# Mutating an antibody Fv against Thoeris protein ThsB

The target was the Thoeris protein ThsB TIR-like domain-containing protein.

Target sequence: MKIFISYTTRDKIITRDFLSILEFELSDLGDIYIDLLHNHSKNKQARVANELQQADIFMLLSTDSIKNSPWVKWEIDTAKAIDLHGVTIHADASTNEFSIDEIRLTISGAIDKLVAARKAPPLSL

Starting Fv, with heavy (HC) and light (LC) chains each numbered sequentially: VH: QVQLVESGGGVVQPGRSLRLSCAASGFTDDWIPIHWVRQAPGKGLEWVALIELIFGNTYYSDSVKGRFTISRDNSKNTLYLQLKSLRPDDTAVYYCVGNSIDESPYIAVHWGQGTLVTVSS VL: DIQMTQSPSSLSASIGDRVTITCRASRHTTNYLNWYQHKPGRAPKLLIYEISNLEAGVPSRFSGSGSGTDFTFTISSLQPEDFATYYCQQYSSYSLAFGGGTKVDIK

Here is the predicted structure of the unmutated complex.
């Protein structure tokens, strides 16, 4: 499974250090794409577009600043346009922290949904 | 001010269908999950279904999966719960429930007054 | 789905008594474990969120504790207005579960 992580660093809740820990903690669930860690290309938007096209799961890390990020909005709109399966994890509003356990459980649930959908016969129109 | 108003409850025969509505107002953030929770007479609270509004993902308890459908009218801030293949043990007060904006997105804090569904012959 | 086993299902206590209610999760889960008070004819009221955090405006006689699969709700000195049914509620990965409830009757 290829998992695309969408986030903003604007509110300093999500940091490079947190994203590095997250990549490690999720590595057993699939191939993790985190733009800050993995995108060294000169044309960063083209790289992101390619990664979105290849992803199986789009995961949004939701913080207060997320709705004001044009970049994240573009990623969400692009993911919806290509019918990429999307899930959201919210930061705890009182602590401004993410639960790694909640992230892992949410991704595992998304994987199970995708596996089940690929085994189900398509609906006849 | 967040307000949730349920409607569409009534008395129906087993095997029939019913659609419940939840009129939601005062939400400034469309990204908050909304739930249906029910309470059968003399019983406790039971979670029924959830919709998250960013991607439109729906989630169901095992007791209703395959029979109930949660949906949203994007133009009207209205949520629906379609109840199919109703059984007598679906008899309950059905609540529309919204999560917190200010504390944790995982806390159900906004409850409607409920709408009664009675399934009897 | 996660199952929440709540006990006791009912109890009777006198004003001033210490009341203890427990919930057990069917598996280890997140710390998104909440406690609600429900009185007939009213919407459920949040008392405790995320195991031990007291909701604003809730009296300090209410408290919560626990970890892993075992959680406890306590009323340190029961008051007449505490006659209600209490529920634990777990949230994990868009899966929600309520405990069966504990009806607290005042003698």
């Amino acid at each position: 499974m290829k998992i695309f992580i969408s986030y903003t660093t604007r509110d300093k809740i999500i940091t490079r250090d947190f994203l590095s820990i997250l990549e490690f903690e999720l590595s057993d669930l699939g191939d993790i794409y985190i733009d800050l860690l993995h995108n060294h290309s000169k044309n960063k938007q083209a790289r992101v577009a390619n990664e979105l096209q290849q992803a199986d799961i789009f995961m949004l890390l939701s913080t207060d600043s997320i709705k004001n990020s044009p970049w994240v909005k573009w990623e969400i709109d692009t993911a919806k346009a290509i019918d990429l399966h999307g899930v959201t994890i919210h930061a705890d509003a009182s602590t401004n922290e993410f639960s790694i356990d909640e992230i892992r459980l949410t991704i595992s649930g998304a994987i199970d949904k995708l596996v089940a959908a690929r085994k189900a016969p398509p609906l006849s129109l | 001010q967040v307000q949730l108003v349920e409607s569409g409850g009534g008395v129906v025969q087993p095997g029939r269908s019913l659609r419940l509505s939840c009129a939601a107002s005062g939400f400034t953030d469309d990204w908050i999950p909304i739930h249906w929770v029910r309470q059968a007479p003399g019983k406790g609270l039971e979670w029924v279904a959830l919709i998250e509004l960013i991607f439109g993902n729906t989630y169901y308890s095992d007791s209703v999966k395959g029979r109930f459908t949660i949906s949203r009218d994007n133009s009207k801030n209205t949520l629906y719960l379609q109840l199919k293949s109703l059984r007598p043990d679906d008899t309950a007060v059905y609540y529309c429930v919204g999560n917190s904006i200010d504390e944790s997105p995982y806390i159900a804090v906004h409850w409607g007054q409920g709408t009664l569904v009675t399934v009897s012959s | 789905d996660i199952q929440m086993t709540q006990s006791p299902s009912s109890l009777s206590a006198s004003i001033g008594d210490r009341v203890t209610i427990t919930c057990r999760a069917s598996r280890h889960t997140t710390n998104y474990l909440n406690w609600y008070q429900h009185k007939p004819g009213r919407a459920p009221k949040l008392l405790i969120y995320e195991i031990s955090n007291l909701e604003a405006g809730v009296p300090s006689r209410f408290s919560g504790s626990g970890s892993g699969t075992d959680f406890t709700f306590t009323i340190s000195s029961l008051q007449p207005e505490d006659f209600a049914t209490y529920y634990c509620q777990q949230y994990s990965s868009y899966s929600l579960a309520f405990g069966g409830g504990t009806k607290v009757d005042i003698k």

All structures and binding changes described here were computed predictions, not experimental observations.

## Round 1: LC N53K

LC N53K gave a predicted gain over the starting design. In CDR-L2, the asparagine had made no lasting contact, whereas lysine formed a salt bridge with target D92 and a hydrogen bond to target S94. Its length and positive charge probably suited this acidic loop. LC T30 also gained packing against target D101, while HC T58 lost its backbone hydrogen bond to target K113. This design became the reference.

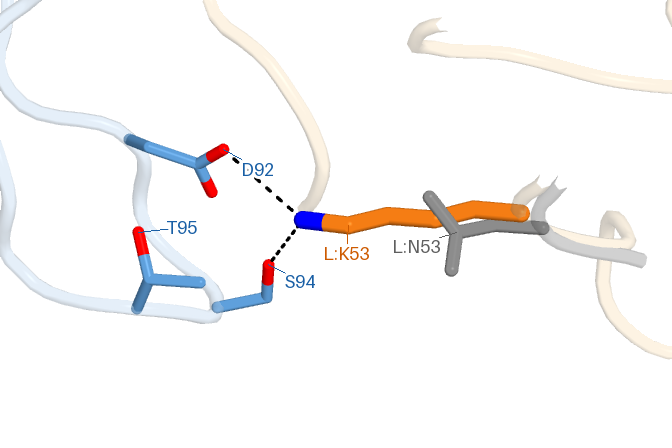
LC N53K, with the old side chain gray, the new one orange, and target D92, S94 and T95 blue. Dashes in these pictures mark polar contacts in a single prediction; the text counts only contacts that most of the models share.

## Round 2: HC L53F+I101W

HC L53F+I101W scored far below the reference. L53 in CDR-H2 had lacked a stable contact, and I101 in CDR-H3 had only grazed target H90 and A93. With both enlarged to aromatics, the Fv could not be placed reliably, leaving no contacts to explain the loss.

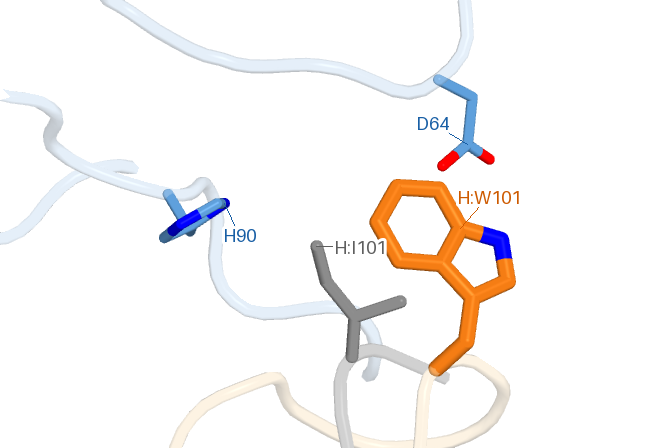
HC I101W beside target D64 and H90.

## Round 3: HC E52Y+F55Y

Computed binding went down sharply with HC E52Y+F55Y. In CDR-H2, E52 had brushed target T88, while F55 had nestled against target F58, K80, G86 and V87. No dependable complex emerged. An added hydroxyl may have fitted that snug site poorly, although the bulkier residue at 52 could also have been responsible.

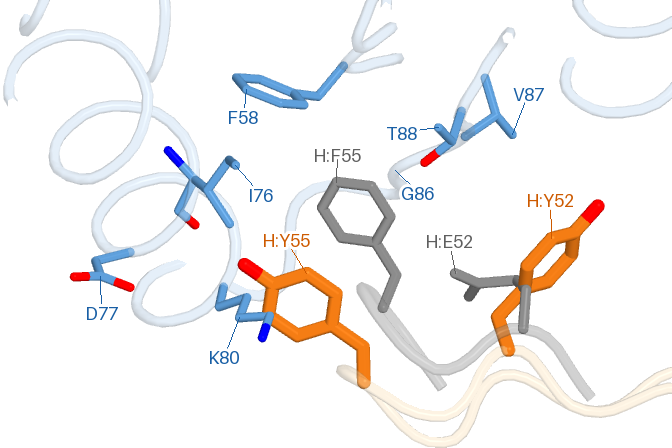
HC E52Y+F55Y laid onto the earlier pose, near target F58, K80, G86, V87 and T88.

## Round 4: HC I101W

HC I101W alone was predicted to weaken binding. Tryptophan packed against target H90, which isoleucine had only skimmed, and LC S93 gained a hydrogen bond to the target T106 backbone. However, HC I54 lost its packing against target L60, as did LC T30 against target D101, suggesting that the ring was accommodated at a cost elsewhere. The steeper drop in round 2 implied that HC L53F had added harm there.

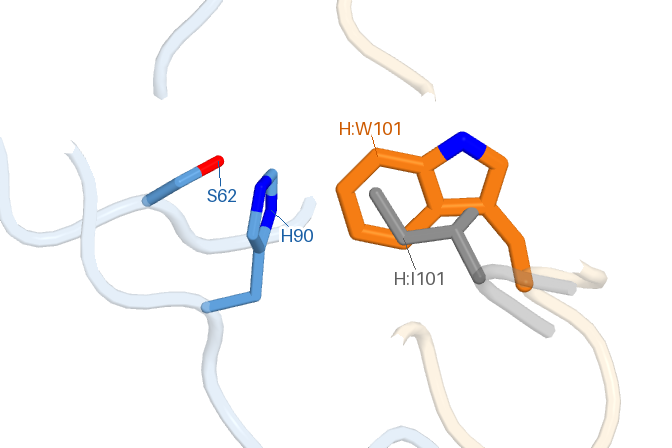
HC I101W with target S62 and H90.

## Round 5: LC T29I+Y94F

LC T29I+Y94F brought a large predicted loss. In the reference, T29 in CDR-L1 lightly touched target D101, as did Y94 in CDR-L3 with target T106. Both mutations removed a hydroxyl, and the binding orientation became uncertain. Such faint contacts did not explain the drop.

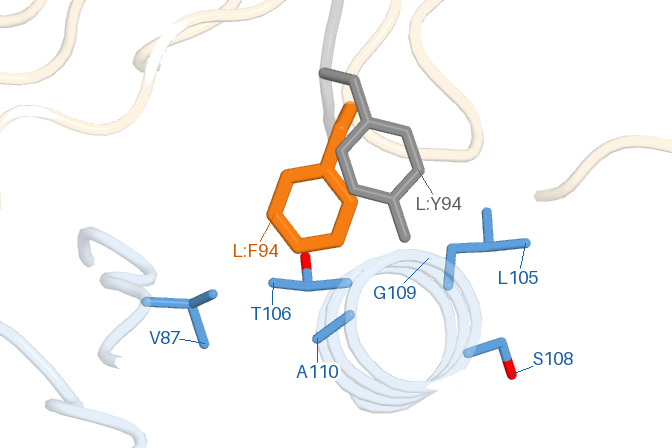
LC Y94F near target V87, L105 and T106.

## Round 6: LC S93T

With LC S93T, the design scored far below the reference. This CDR-L3 serine had rested against target L105, its backbone hydrogen-bonded to target E102. The variant had no trustworthy placement, perhaps because threonine's extra methyl group was hard to fit beside the target helix.

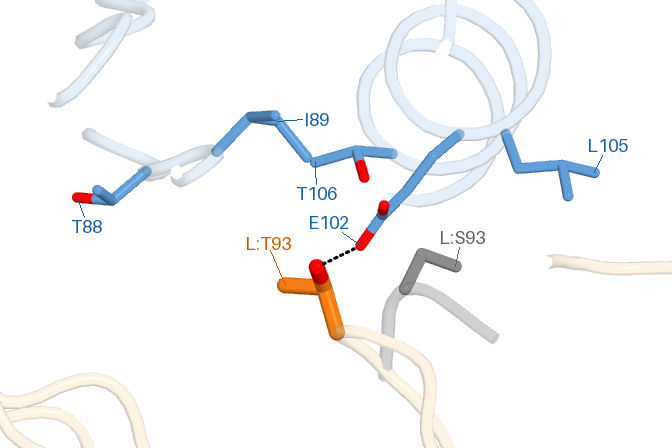
LC S93T alongside target E102, L105 and T106.

## Round 7: HC Y106D

HC Y106D was predicted to weaken binding greatly. The CDR-H3 tyrosine had both packed against target H90 and hydrogen-bonded to its backbone. Aspartate, short and charged, probably could not do either job on this strand, and no convincing complex was found.

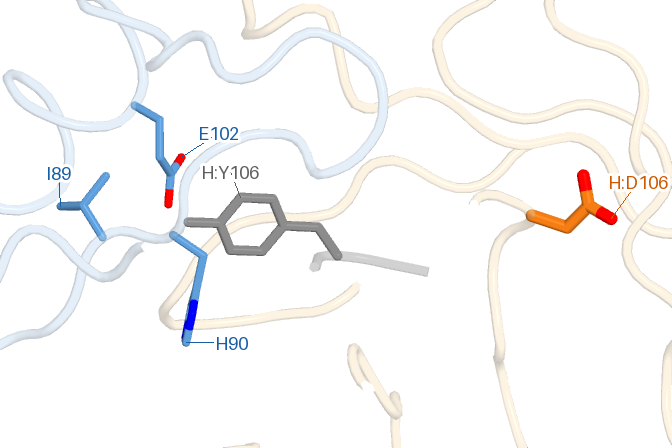
HC Y106D overlaid on the earlier pose, with target I89, H90 and E102.

## Round 8: LC Y94P

Computed binding fell steeply with LC Y94P. The tyrosine had made only glancing contact with target T106, yet replacing it left the Fv's position unresolved. Losing the large polar ring, or restricting the backbone with proline, may have altered CDR-L3.

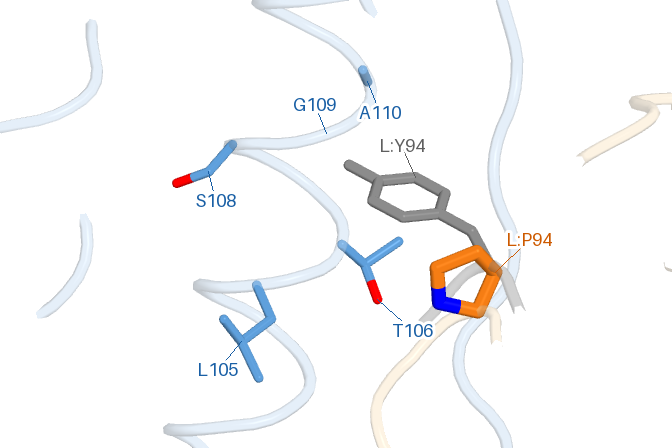
LC Y94P near target L105, T106 and G109.

## Round 9: HC P105I + LC R27H

HC P105I + LC R27H produced a large predicted loss. HC P105 in CDR-H3 had lain against target H90, while LC R27 in CDR-L1 had no consistent partner. The variant could not be positioned with confidence. Proline's rigidity may have shaped the loop, but the two mutations were not separated.

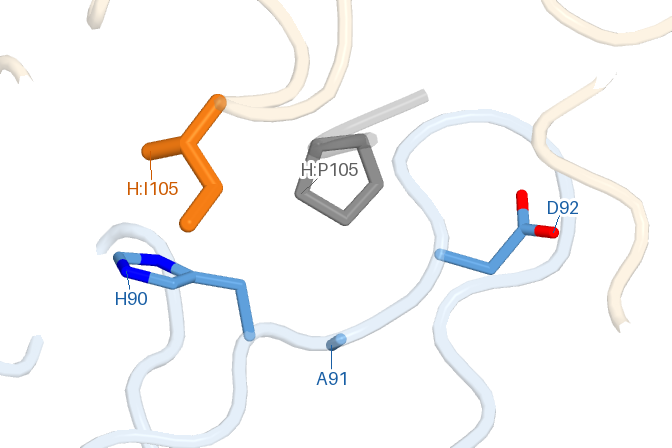
HC P105I beside target H90, A91 and D92.

## Round 10: HC F55Y + LC Y94W

The combination HC F55Y + LC Y94W scored far below the reference. It enlarged both the ring lodged against target F58, K80, G86 and V87 and the ring skimming target T106, and gave no reliable binding mode. Both designs containing HC F55Y had fared badly, though neither isolated it.

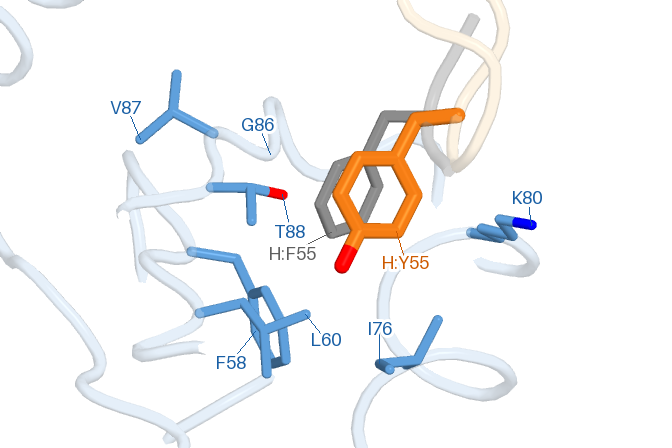
HC F55Y superimposed on the earlier pose, among target F58, K80, G86 and V87.

## Round 11: LC Y32H

LC Y32H sent computed binding far down. The CDR-L1 tyrosine had packed against target S99 and E102. Histidine's smaller, more polar ring may have covered that surface poorly, although the modelled complex was too uncertain to show this.

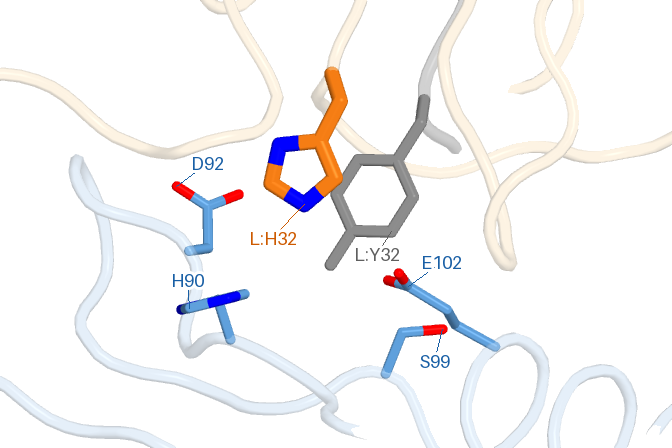
LC Y32H with target H90, D92, S99 and E102.

## Round 12: HC P105N + LC R27Q

A large predicted loss followed HC P105N + LC R27Q. As in round 9, no clear binding orientation emerged. Of the two original residues, only the proline had a steady contact, with target H90. Its removal was therefore the likelier cause, but a role for LC R27 remained possible.

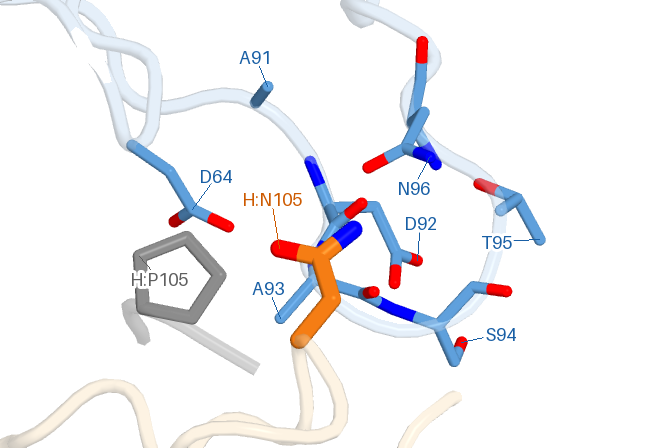
HC P105N laid onto the earlier pose, near target A91, D92 and A93.

## Round 13: HC P33Y+I101W

HC P33Y+I101W was predicted to strengthen binding greatly. P33 in CDR-H1 had made no lasting contact, whereas tyrosine packed against target H90 and hydrogen-bonded to it. Position 101 went from grazing target H90 and A93 to packing against target K67. HC T58 regained its backbone hydrogen bond to target K113, while HC I54 lost its packing against target L60.

This variant differed from round 4 only by HC P33Y, so the tyrosine turned a loss into a gain when W101 was present. Its ring and hydroxyl plausibly suited histidine, which is also aromatic and polar, leaving tryptophan to cover the lysine's hydrocarbon stem. Whether Y33 needed W101 was untested. Both joined LC N53K in the new reference.

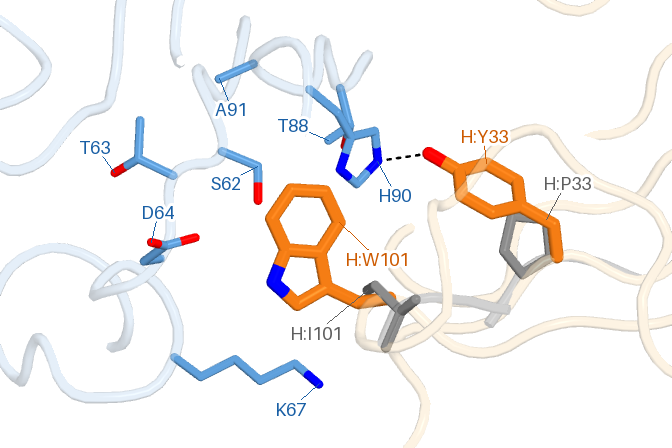
HC P33Y+I101W, with the old binder laid onto the new pose, near target K67, T88 and H90.

## Round 14: LC Y94D

LC Y94D scored far below the new reference. There, the tyrosine packed against target V87 and T106 and hydrogen-bonded to the target T88 backbone. Aspartate yielded no dependable complex, probably because it lacked the reach and ring surface to span strand and helix.

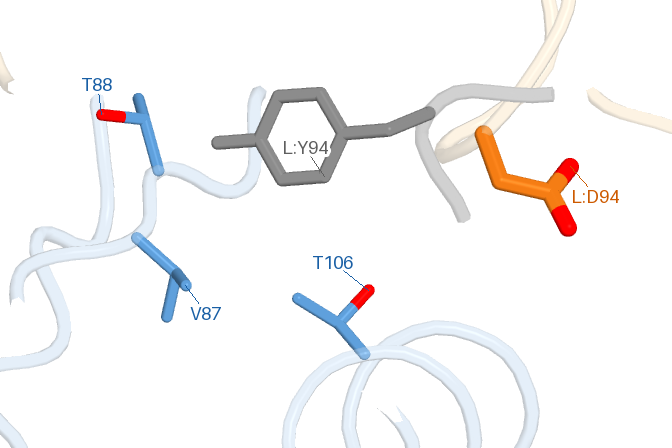
LC Y94D beside target V87, T88 and T106.

## Round 15: LC E50N+S93M

Computed binding went down heavily with LC E50N+S93M. In CDR-L2, E50N removed a negative charge near target D92, leaving an asparagine that brushed target A93. Methionine packed against target E102 and L105 but lost the hydrogen bonds that S93 had made with them.

LC Y32 gained packing against target D92. However, HC T58 lost its bond to target K113, and LC T30 and Y94 lost packing against target E102 and V87, respectively. These losses apparently outweighed any relief of charge repulsion, though neither mutation was tested alone.

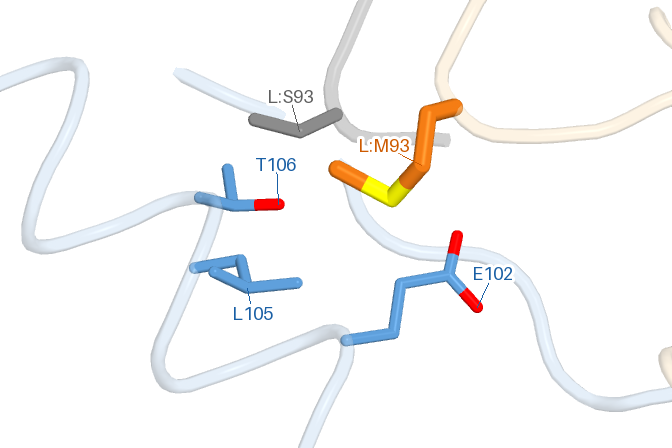
LC S93M with target E102, L105 and T106.

## Round 16: LC S93T

LC S93T, now made on the round 13 reference, again gave a large predicted loss. Threonine kept the packing against target L105 but lost the hydrogen bonds to target E102 and the L105 backbone. Neighbouring LC Y94 also lost its packing against target T106. This supported the inference that a branched side chain disturbed the loop's close approach to the helix.

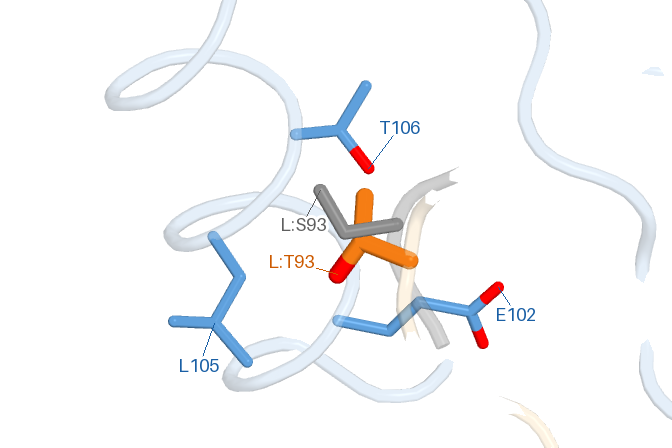
LC S93T next to target E102, L105 and T106.

## The final design: HC P33Y+I101W + LC N53K

The best design came from round 13 and scored far above the start in predicted binding, with a confidently modelled interface.

Final sequence: VH: QVQLVESGGGVVQPGRSLRLSCAASGFTDDWIYIHWVRQAPGKGLEWVALIELIFGNTYYSDSVKGRFTISRDNSKNTLYLQLKSLRPDDTAVYYCVGNSWDESPYIAVHWGQGTLVTVSS VL: DIQMTQSPSSLSASIGDRVTITCRASRHTTNYLNWYQHKPGRAPKLLIYEISKLEAGVPSRFSGSGSGTDFTFTISSLQPEDFATYYCQQYSSYSLAFGGGTKVDIK

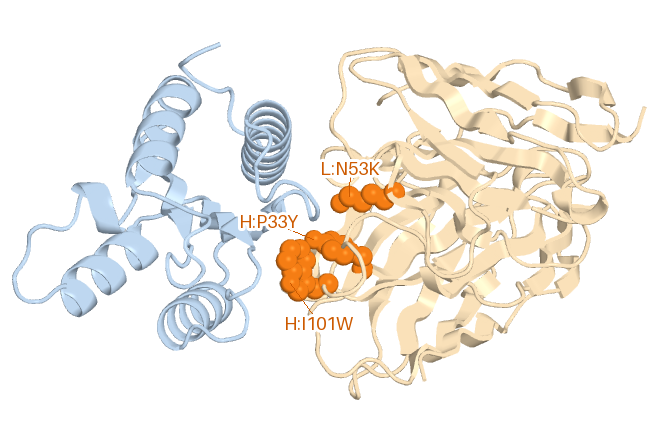
The final complex, with the target pale blue, the binder pale orange, and the side chains of HC P33Y+I101W + LC N53K as orange spheres.

## What this target wanted from a binder

The predictions favored rings around target H90: tyrosines able to pack and hydrogen-bond at HC 33 and 106, alongside proline at HC 105. Target K67 took a salt bridge from HC D29 and packing from HC W101, a tryptophan favored only together with HC Y33. Hydrophobic side chains carried much of the remaining interface, with HC W31 against target L60, I66, K67 and I76, HC I54 against target T88, and HC F55 against target F58, K80 and G86. HC N57 and T58 added hydrogen bonds.

On the light chain, the predictions favored a long, positive side chain at LC 53 facing target D92, a small serine at LC 93 against the helix, and tyrosine at LC 94 linking strand and helix.

They argued against enlarging LC S93 or replacing the tyrosines at HC 106, LC 32 and LC 94 with smaller residues. Changes at HC E52, L53, F55 and P105 were also disfavored, although that evidence came only from paired mutations.